# Fitting a minibinder to a bacterial acyl-CoA thioesterase

This site on a bacterial acyl-CoA thioesterase posed a mixed chemical problem: a helix bearing nonpolar side chains lay beside a strand offering backbone hydrogen bonds, with charged residues around both. An 85-residue minibinder had to accommodate all three.

Target sequence: MPTDTNKHGTIFGGKIMSWIDIAAAMAAERHCNNPVVTAHISDIDFISPINVGYHVSIKASVNYVGTSSMIVGVRVDSENPYTGDKKKTTKAYVTFVAIDEAGRPREVPRLKPESSDEKRRFENAKARSHSKKTLSQKLKN

Starting binder: MSFKFLSVDEKGKKTPVAEYDSKKRRWVPIDKKAFKKVLKSKGDSAFYLEPEDEDVTAVLYFHDEKDEEFGEGWVELPINIKPPR

Predicted structure:
């Protein structure tokens, strides 16, 4: 029944941010096996609204690591349940710092990107972290 | 808004092991040992999220196998937003 469609414009914004945070934090914690703290989030672009009744998939993986930091790439896809079409609707990068039980930064496991896609994701995440001031200002995302 | 991370036993009983604190933007353990054990689970695993104030069904999947697009150790959160029950 169509009772669930489009009646809650509030599904955007705060809720999507929460879901991105939830998935990204989990990816980072699994990578390093330590608690993490969020350093910053960048390039969240809500290209399409997400309607009640649509299927949403948020996928997150650690794309780049510094010494104690991790950049998690996040992709949000939505699927129109009436057509089955899937679209990439949002990308985001979330930076975390791993901490030990005393709250001090802790070194994280290294990434070894091997495939061209992995190397591209690594370089893209690194580049976005480096350029975030200028690019984020222009993109406002 | 907050979510609770639920572990599920063999009989389907769901037990909260952590809560996501949206202000601090991190998972806060309810049961530190149980949550850490869940984070170390191997193979593909599924866990439930219980939203604080909405009738949203959300499942969090841990994928340990390498994916060409997402690499290894990636996380998936499919969300199905349903009407209130």
């Amino acid at each position: 029944m169509p009772t669930d469609t489009n009646k809650h414009g509030t599904i955007f914004g705060g809720k999507i941010m929460s879901w991105i945070d939830i998935a990204a934090a989990m990816a980072a914690e699994r990578h390093c096996n330590n608690p993490v703290v969020t350093a910053h989030i960048s390039d969240i672009d809500f290209i399409s609204p997400i309607n009640v009744g649509y299927h949403v998939s948020i996928k997150a993986s650690v794309n780049y690591v510094g010494t104690s930091s991790m950049i998690v790439g996040v992709r949000v896809d939505s699927e129109n349940p009436y057509t089955g079409d899937k679209k990439k609707t949002t990308k985001a990068y979330v930076t975390f710092v791993a901490i030990d039980e005393a709250g001090r930064p802790r070194e994280v496991p290294r990434l070894k990107p091997e495939s061209s896609d992995e190397k591209r994701r690594f370089e893209n995440a690194k580049a976005r972290s480096h350029s975030k001031k200028t690019l984020s200002q222009k993109l406002k995302n | 808004m907050s979510f609770k991370f639920l572990s599920v036993d063999e009989k389907g009983k769901k037990t909260p092991v952590a809560e996501y604190d949206s202000k601090k933007r991190r998972w806060v353990p309810i049961d530190k040992k149980a949550f850490k054990k869940v984070l170390k689970s191997k193979g593909d695993s599924a866990f439930y999220l219980e939203p604080e104030d909405e009738d949203v069904t959300a499942v969090l999947y841990f994928h340990d196998e390498k994916d060409e697009e997402f690499g290894e150790g990636w996380v998936e959160l499919p969300i199905n937003i349903k009407p209130p029950r």

All structures here were computed rather than measured, so read every effect on binding as a prediction. Each variant was made from, and compared with, the working design, meaning the best so far. Substituted residues are the binder's; the partners they touch are the target's.

## F35Y+L39D

Binder Phe35 rested on target Met26, while Leu39 lay against Glu29 and Arg30. The change seemed to hurt predicted binding. Tyr35 kept Met26 and hydrogen-bonded to Glu29, but Asp39 held no lasting contact, perhaps because Glu29 repelled it.

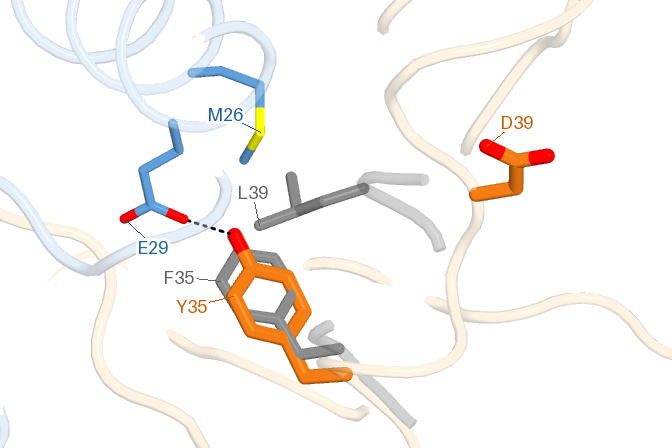
F35Y+L39D near target Met26 and Glu29, with the old binder overlaid on the new pose (old side chains gray, new orange, target blue). The close-ups each come from a single predicted structure, whose polar contacts are dashed; the description keeps to bonds found in a majority of the models.

## K36T+V75Q

Binder Lys36 grazed target Asn33; Val75 touched Ala27 and paired backbones with Ala60. The computed effect on binding was a reduction. Thr36 had no stable partner, while Gln75 kept valine's contacts and added a hydrogen bond to the Ala27 backbone. That bond may not have repaid the cost of burying an amide.

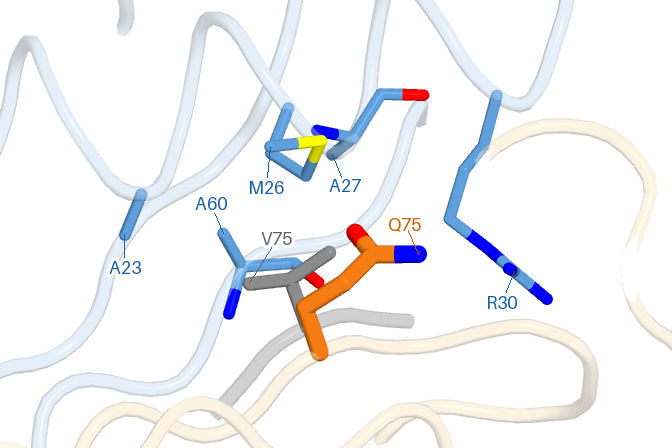
V75Q among target Met26, Ala27 and Ala60.

## M1E+V75K

Binder Met1 lay against target Lys15, and Val75 against Ala27. Introducing these charges was predicted to lower binding sharply. No reliable bound arrangement emerged, so contacts could not explain the loss, although both Val75 replacements were consistent with a preference for a compact nonpolar residue.

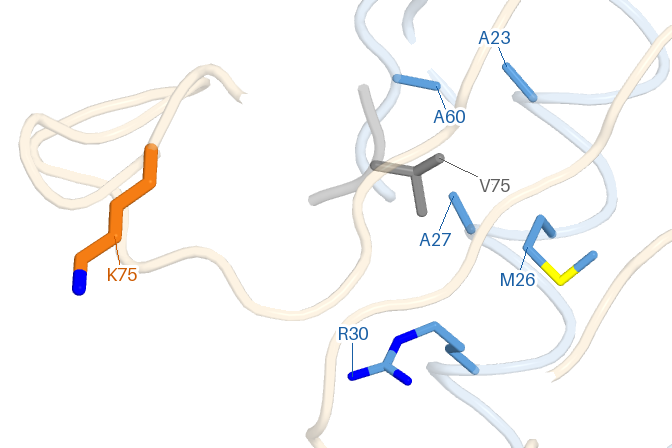
V75K overlaid on the earlier pose, near target Ala27, Arg30 and Ala60.

## R25V+E54Q

Binder Arg25 formed a salt bridge with target Asp21 and touched Thr38 and Ile41; Glu54 had no regular partner. In modelled binding, the pair was neither a gain nor a loss. Val25 met Asp21 and Phe96, and Gln54 reached Lys15, suggesting that the salt bridge was replaceable.

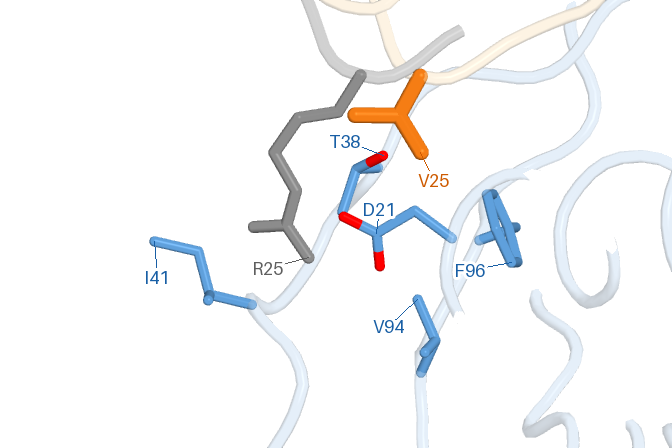
R25V beside target Asp21, Thr38 and Phe96.

## E69D+F70M

Binder Glu69 engaged target Arg75 and Arg121, while Phe70 leaned on Lys59 and Arg75. Per the model, these substitutions probably did not alter affinity. Asp69 preserved the charge and both interactions, and Met70 lay along Lys59, Ala60 and Ser61, apparently an adequate stand-in for the ring.

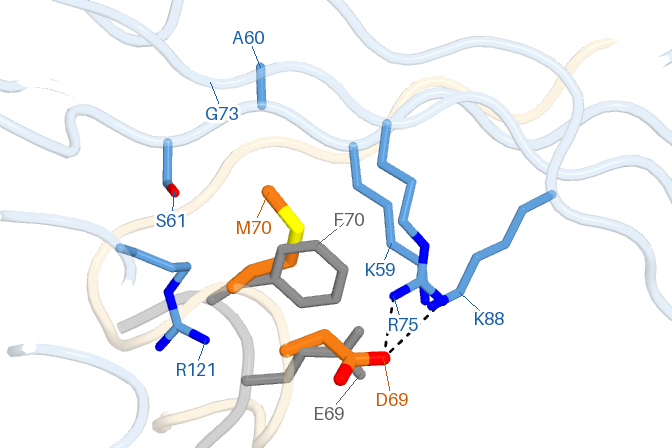
E69D+F70M with target Lys59, Ser61, Arg75 and Arg121.

## S41Q+G71E

Binder Ser41 made a backbone hydrogen bond with target Arg30, and Gly71, in a loop, only brushed Glu118 and Arg121. The change seemed to help predicted binding, and this variant became the working design.

Gln41 kept the same bond. Glu71 formed a salt bridge with Arg121, made a backbone hydrogen bond with Ser61 and touched Asn63 and Glu118. These additions plausibly outweighed repulsion from Glu118, though neither substitution was tested alone.

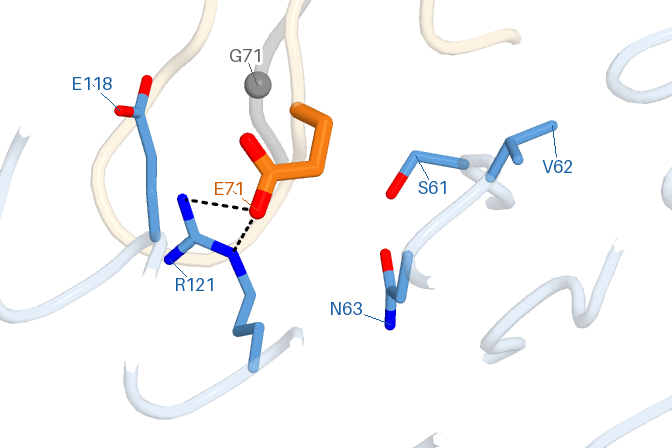
G71E among target Ser61, Asn63, Glu118 and Arg121.

## K66F+I79Y

Binder Lys66 formed a salt bridge with target Glu118; Ile79 touched Trp19 and paired backbones with Val56. The predicted effect on binding was a large reduction. The binder could not be placed with confidence, so crowding of the paired strands by tyrosine remained only a guess.

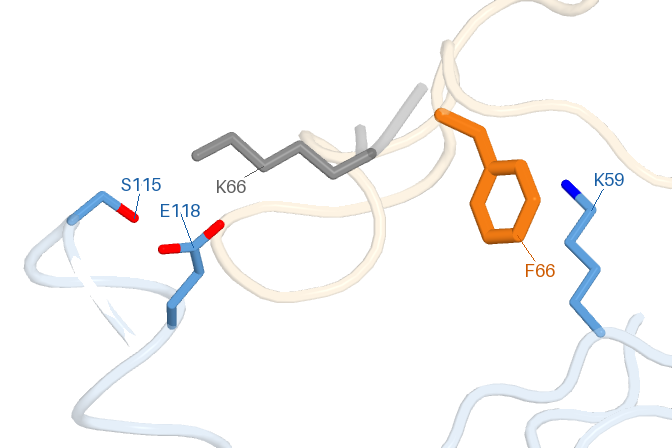
K66F overlaid on the earlier pose, near target Lys59 and Glu118.

## F3I+P78A

Binder Phe3 contacted target Trp19 and Ile22, while Pro78 skimmed Val56 and Ser57. Introducing the pair was expected to raise binding, and both were carried forward.

Ile3 retained only Ile22, and Ala78 hardly met Val56. Nearby, however, binder Met1 gained target Ser18, Leu77 gained Trp19, and Glu76 recovered a hydrogen bond to Ser57. Removing proline may have relaxed the strand, or the smaller Ile3 may have let its neighbors settle.

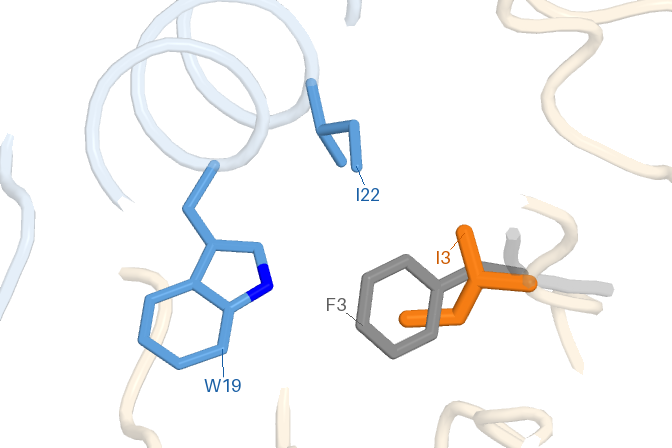
F3I beside target Trp19 and Ile22.

## K32Y+H63D

Binder Lys32 formed a salt bridge with target Glu101, and His63 grazed Arg30. In predicted binding, this was a step backward. Tyr32 scarcely reached Glu101 and Asp63 found no steady partner, making the lost charge pair a plausible cause.

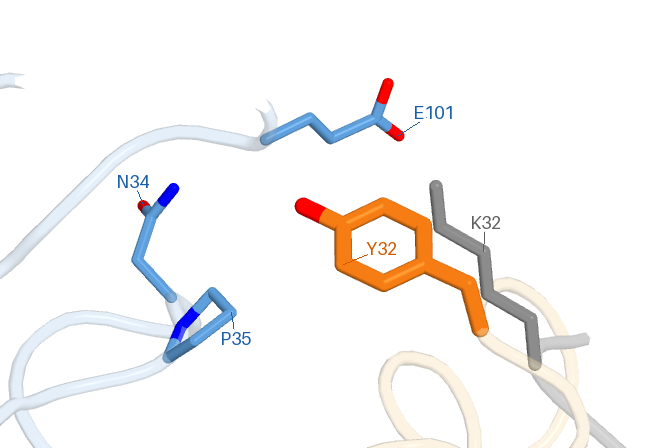
K32Y near target Asn34, Pro35 and Glu101.

## R25K+F70L

Binder Arg25 paired with target Asp21, and Phe70 covered Lys59, Ser61 and Arg75. Per the model, affinity probably stayed the same. Lys25 conserved the salt bridge, while Leu70 kept only Lys59, suggesting that the ring's broader coverage was dispensable.

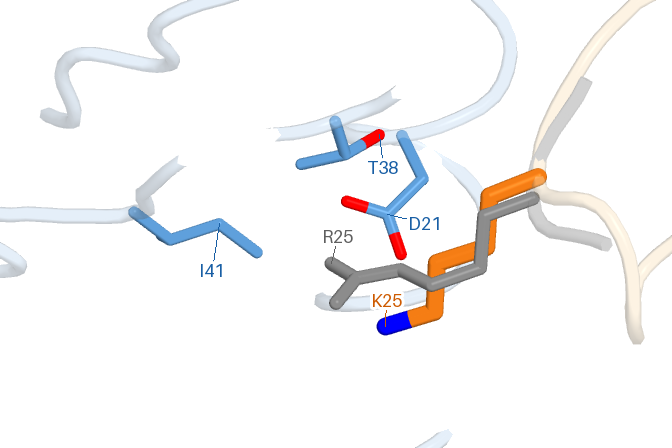
R25K with target Asp21, Thr38 and Ile41.

## F62L+H63R

Binder Phe62 spanned target Met26 and Arg30, with His63 at the fringe of Arg30. The change seemed to hurt modelled binding. Arg63 gained a backbone hydrogen bond with Arg30, but Leu62 no longer reached Met26. Thinner nonpolar cover there may have contributed.

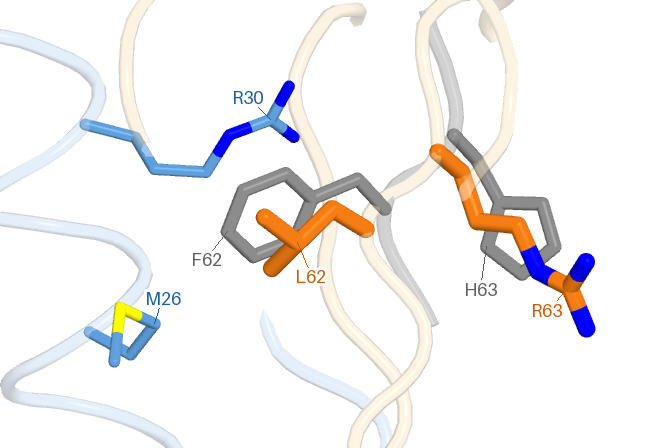
F62L+H63R beside target Met26 and Arg30.

## R26K+W27F

Binder Arg26 lightly touched target Val36, Val37 and Ile99. Trp27 sat on Ile22, Ala25 and Met26, hydrogen-bonding to the Ile22 backbone. The computed effect on binding was neutral. Lys26 stayed peripheral, and Phe27 covered Ala25, Met26 and Glu29, so an aromatic ring apparently sufficed without that bond.

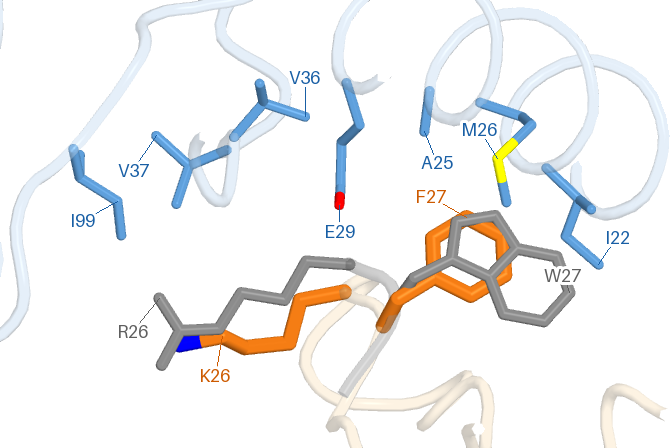
R26K+W27F near target Ile22, Ala25, Met26 and Val36.

## E68R+F70K

Binder Glu68 made a backbone hydrogen bond with target Arg121; Phe70 lay across Lys59, Ser61 and Arg75. Introducing two positive charges was predicted to leave binding intact. Arg68 merely brushed Glu114, Lys70 disengaged, and binder Lys66 and Glu69 lost their salt bridges. New contacts elsewhere did not clearly explain this tolerance.

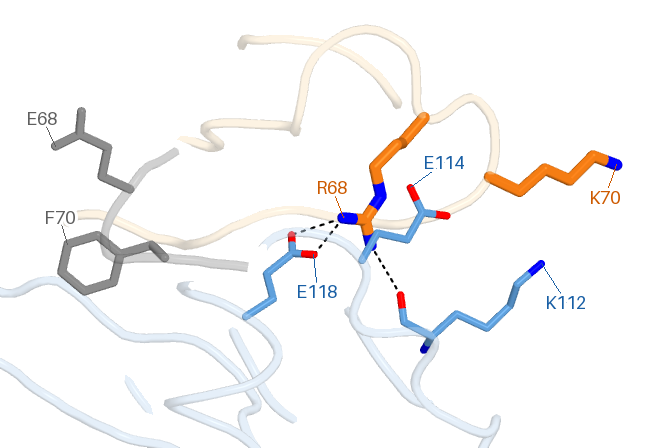
E68R+F70K near target Glu114 and Glu118, with the old binder overlaid on the new pose.

## E71G+I81L

Binder Glu71 bridged to target Arg121, while Ile81 touched Ile11 and Trp19 and paired backbones with Gly53. For predicted binding, the pair was a setback. Gly71 only skimmed Glu118 and Arg121; Leu81 lost Ile11 but added backbone pairing with Tyr54. The reversal supported a role for Glu71 without isolating it.

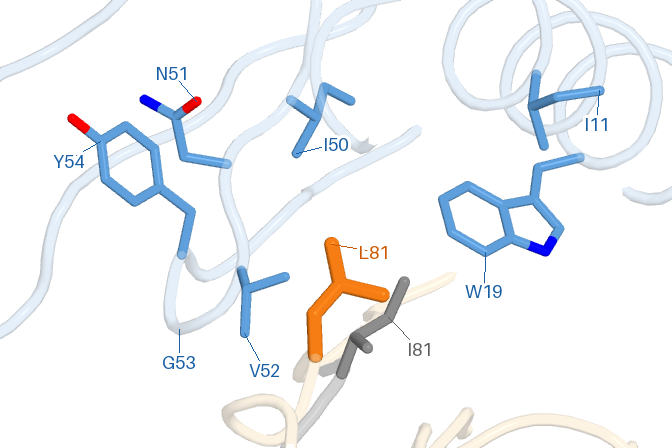
I81L among target Ile11, Trp19, Gly53 and Tyr54.

## W27N+K66H

Binder Trp27 covered target Ile22, Ala25 and Met26, and Lys66 paired with Glu118. Per the model, these substitutions probably lowered affinity. Asn27 offered only a hydrogen bond to Glu29, and His66 made glancing contacts. Because the Lys66 salt bridge had been lost harmlessly before, the missing ring was the likelier cause.

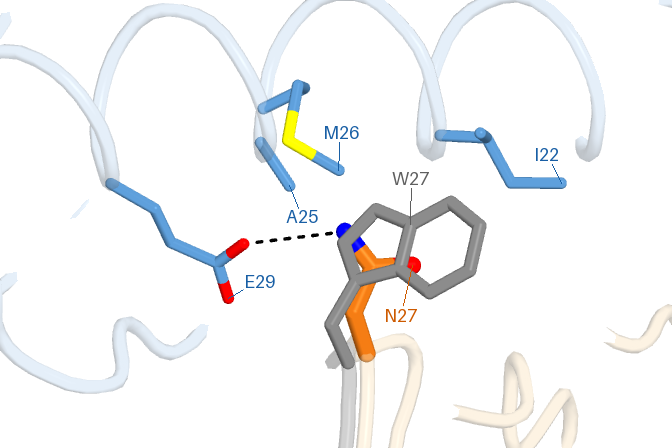
W27N with target Ile22, Ala25, Met26 and Glu29.

## R25W+F62Q

Binder Arg25 engaged target Asp21 and Thr38, while Phe62 touched Met26 and Arg30. The change seemed to do nothing to predicted binding. Gln62 kept only Arg30, but Trp25 spread over Met17, Ser18, Asp21 and Ile41, and binder Leu39 reached Met26. This new packing may have offset the loss of Phe62.

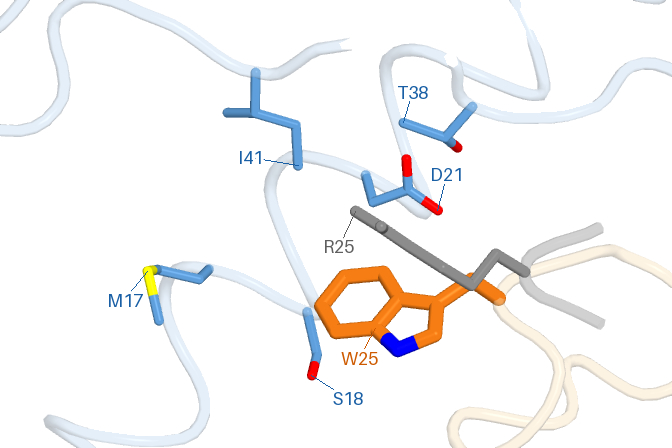
R25W among target Met17, Ser18, Asp21 and Ile41.

## D53N+F70Q

Binder Asp53 sat near the like-charged target Asp4, and Phe70 against Lys59, Ser61 and Arg75. The modelled effect on binding was a reduction. Asn53 had no lasting partner; Gln70 touched Lys59 and hydrogen-bonded to Ser61. Since lysine had been tolerated at position 70, the contacts gave no clear explanation.

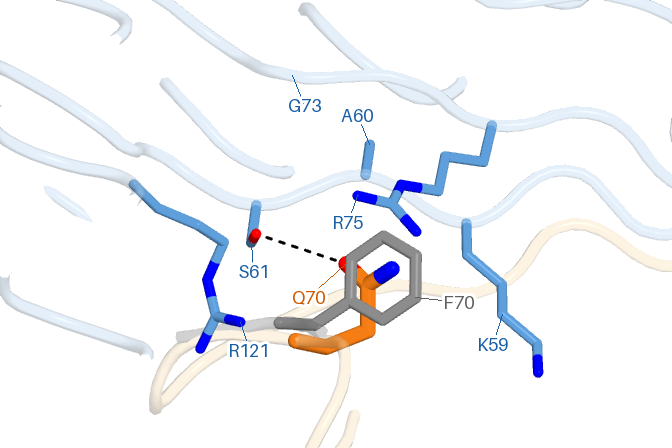
F70Q near target Lys59, Ser61 and Arg75.

## D53T+F62D

Binder Asp53 neighbored target Asp4, and Phe62 rested on Met26 and Arg30. Introducing this pair was predicted to lower binding greatly. Thr53 made no stable contact. Asp62 lost Met26 and formed a salt bridge with Arg30 while binder Asp64 lost its own, possibly sacrificing nonpolar packing for no net electrostatic gain.

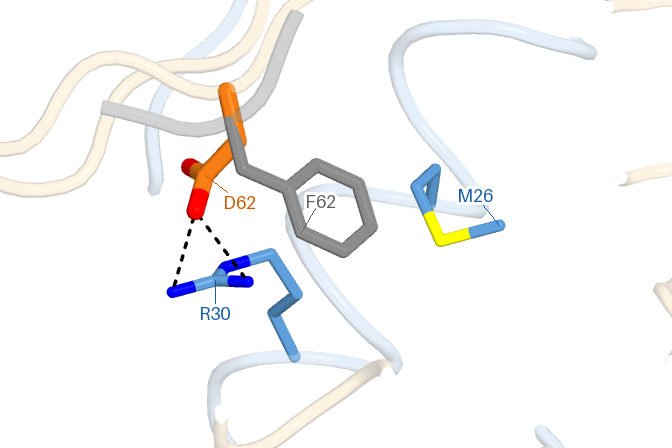
F62D beside target Met26 and Arg30.

## M1W+F70W

Binder Met1 touched target Lys15, Ser18 and Trp19; Phe70 touched Lys59, Ser61 and Arg75. In computed binding, the variant was a step down. Trp1 shifted to Ser18 and Ile22, and Trp70 traded Ser61 for Ala60. Either bulky ring may have fitted less well.

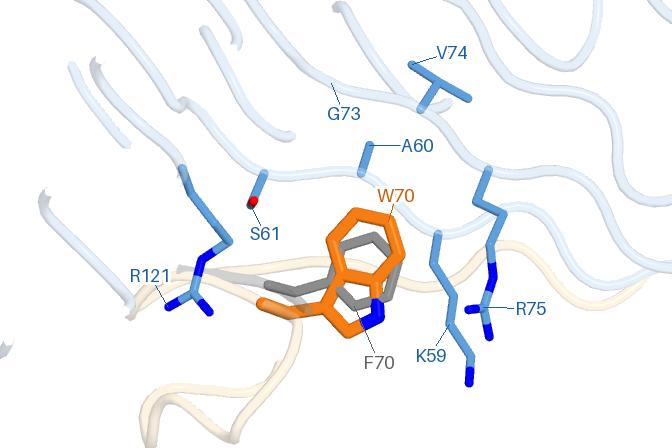
F70W with target Lys59, Ala60 and Arg75.

## The resulting design: F3I+S41Q+G71E+P78A

The best design overall carried these four substitutions and was predicted to bind far better than the start, with a confidently modelled interface.

Final binder: MSIKFLSVDEKGKKTPVAEYDSKKRRWVPIDKKAFKKVLKQKGDSAFYLEPEDEDVTAVLYFHDEKDEEFEEGWVELAINIKPPR

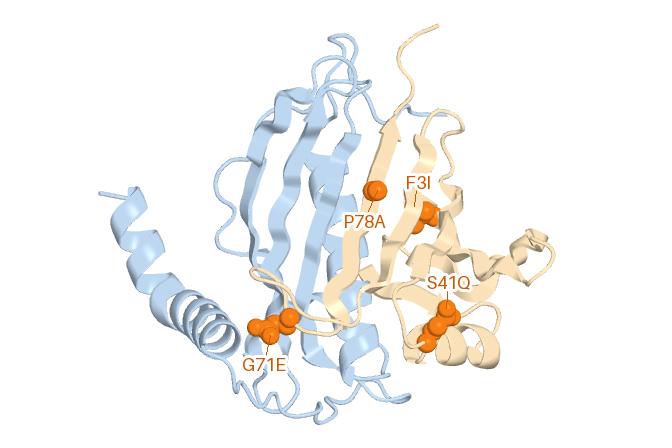
The final complex, with the target pale blue, the binder pale orange and the side chains of F3I+S41Q+G71E+P78A as orange spheres.

## What this target wants from a binder

The predictions favored a binder strand paired with the target backbone at Ala60, Ile58, Val56 and Gly53. Its aliphatic Val75, Leu77, Ile79 and Ile81 covered target Ala27, Ala23, Trp19 and Ile11. Alanine at 78 was favored together with isoleucine at 3.

Around target Ile22 and Met26, they favored nonpolar cover, including an aromatic at binder position 27, leucine at 39 and phenylalanine at 62 unless other packing compensated. At the rim, binder Glu71 facing target Arg121, and Lys32 facing Glu101, appeared useful. Position 25 accepted varied side chains, and 70 accepted methionine, leucine or lysine.

The predictions argued against polar residues at 75, acids at 39 or 62, a small polar residue at 27 and possibly tyrosine at 79 or replacement of Asp53. Because substitutions always came in pairs, each of these preferences remained an inference.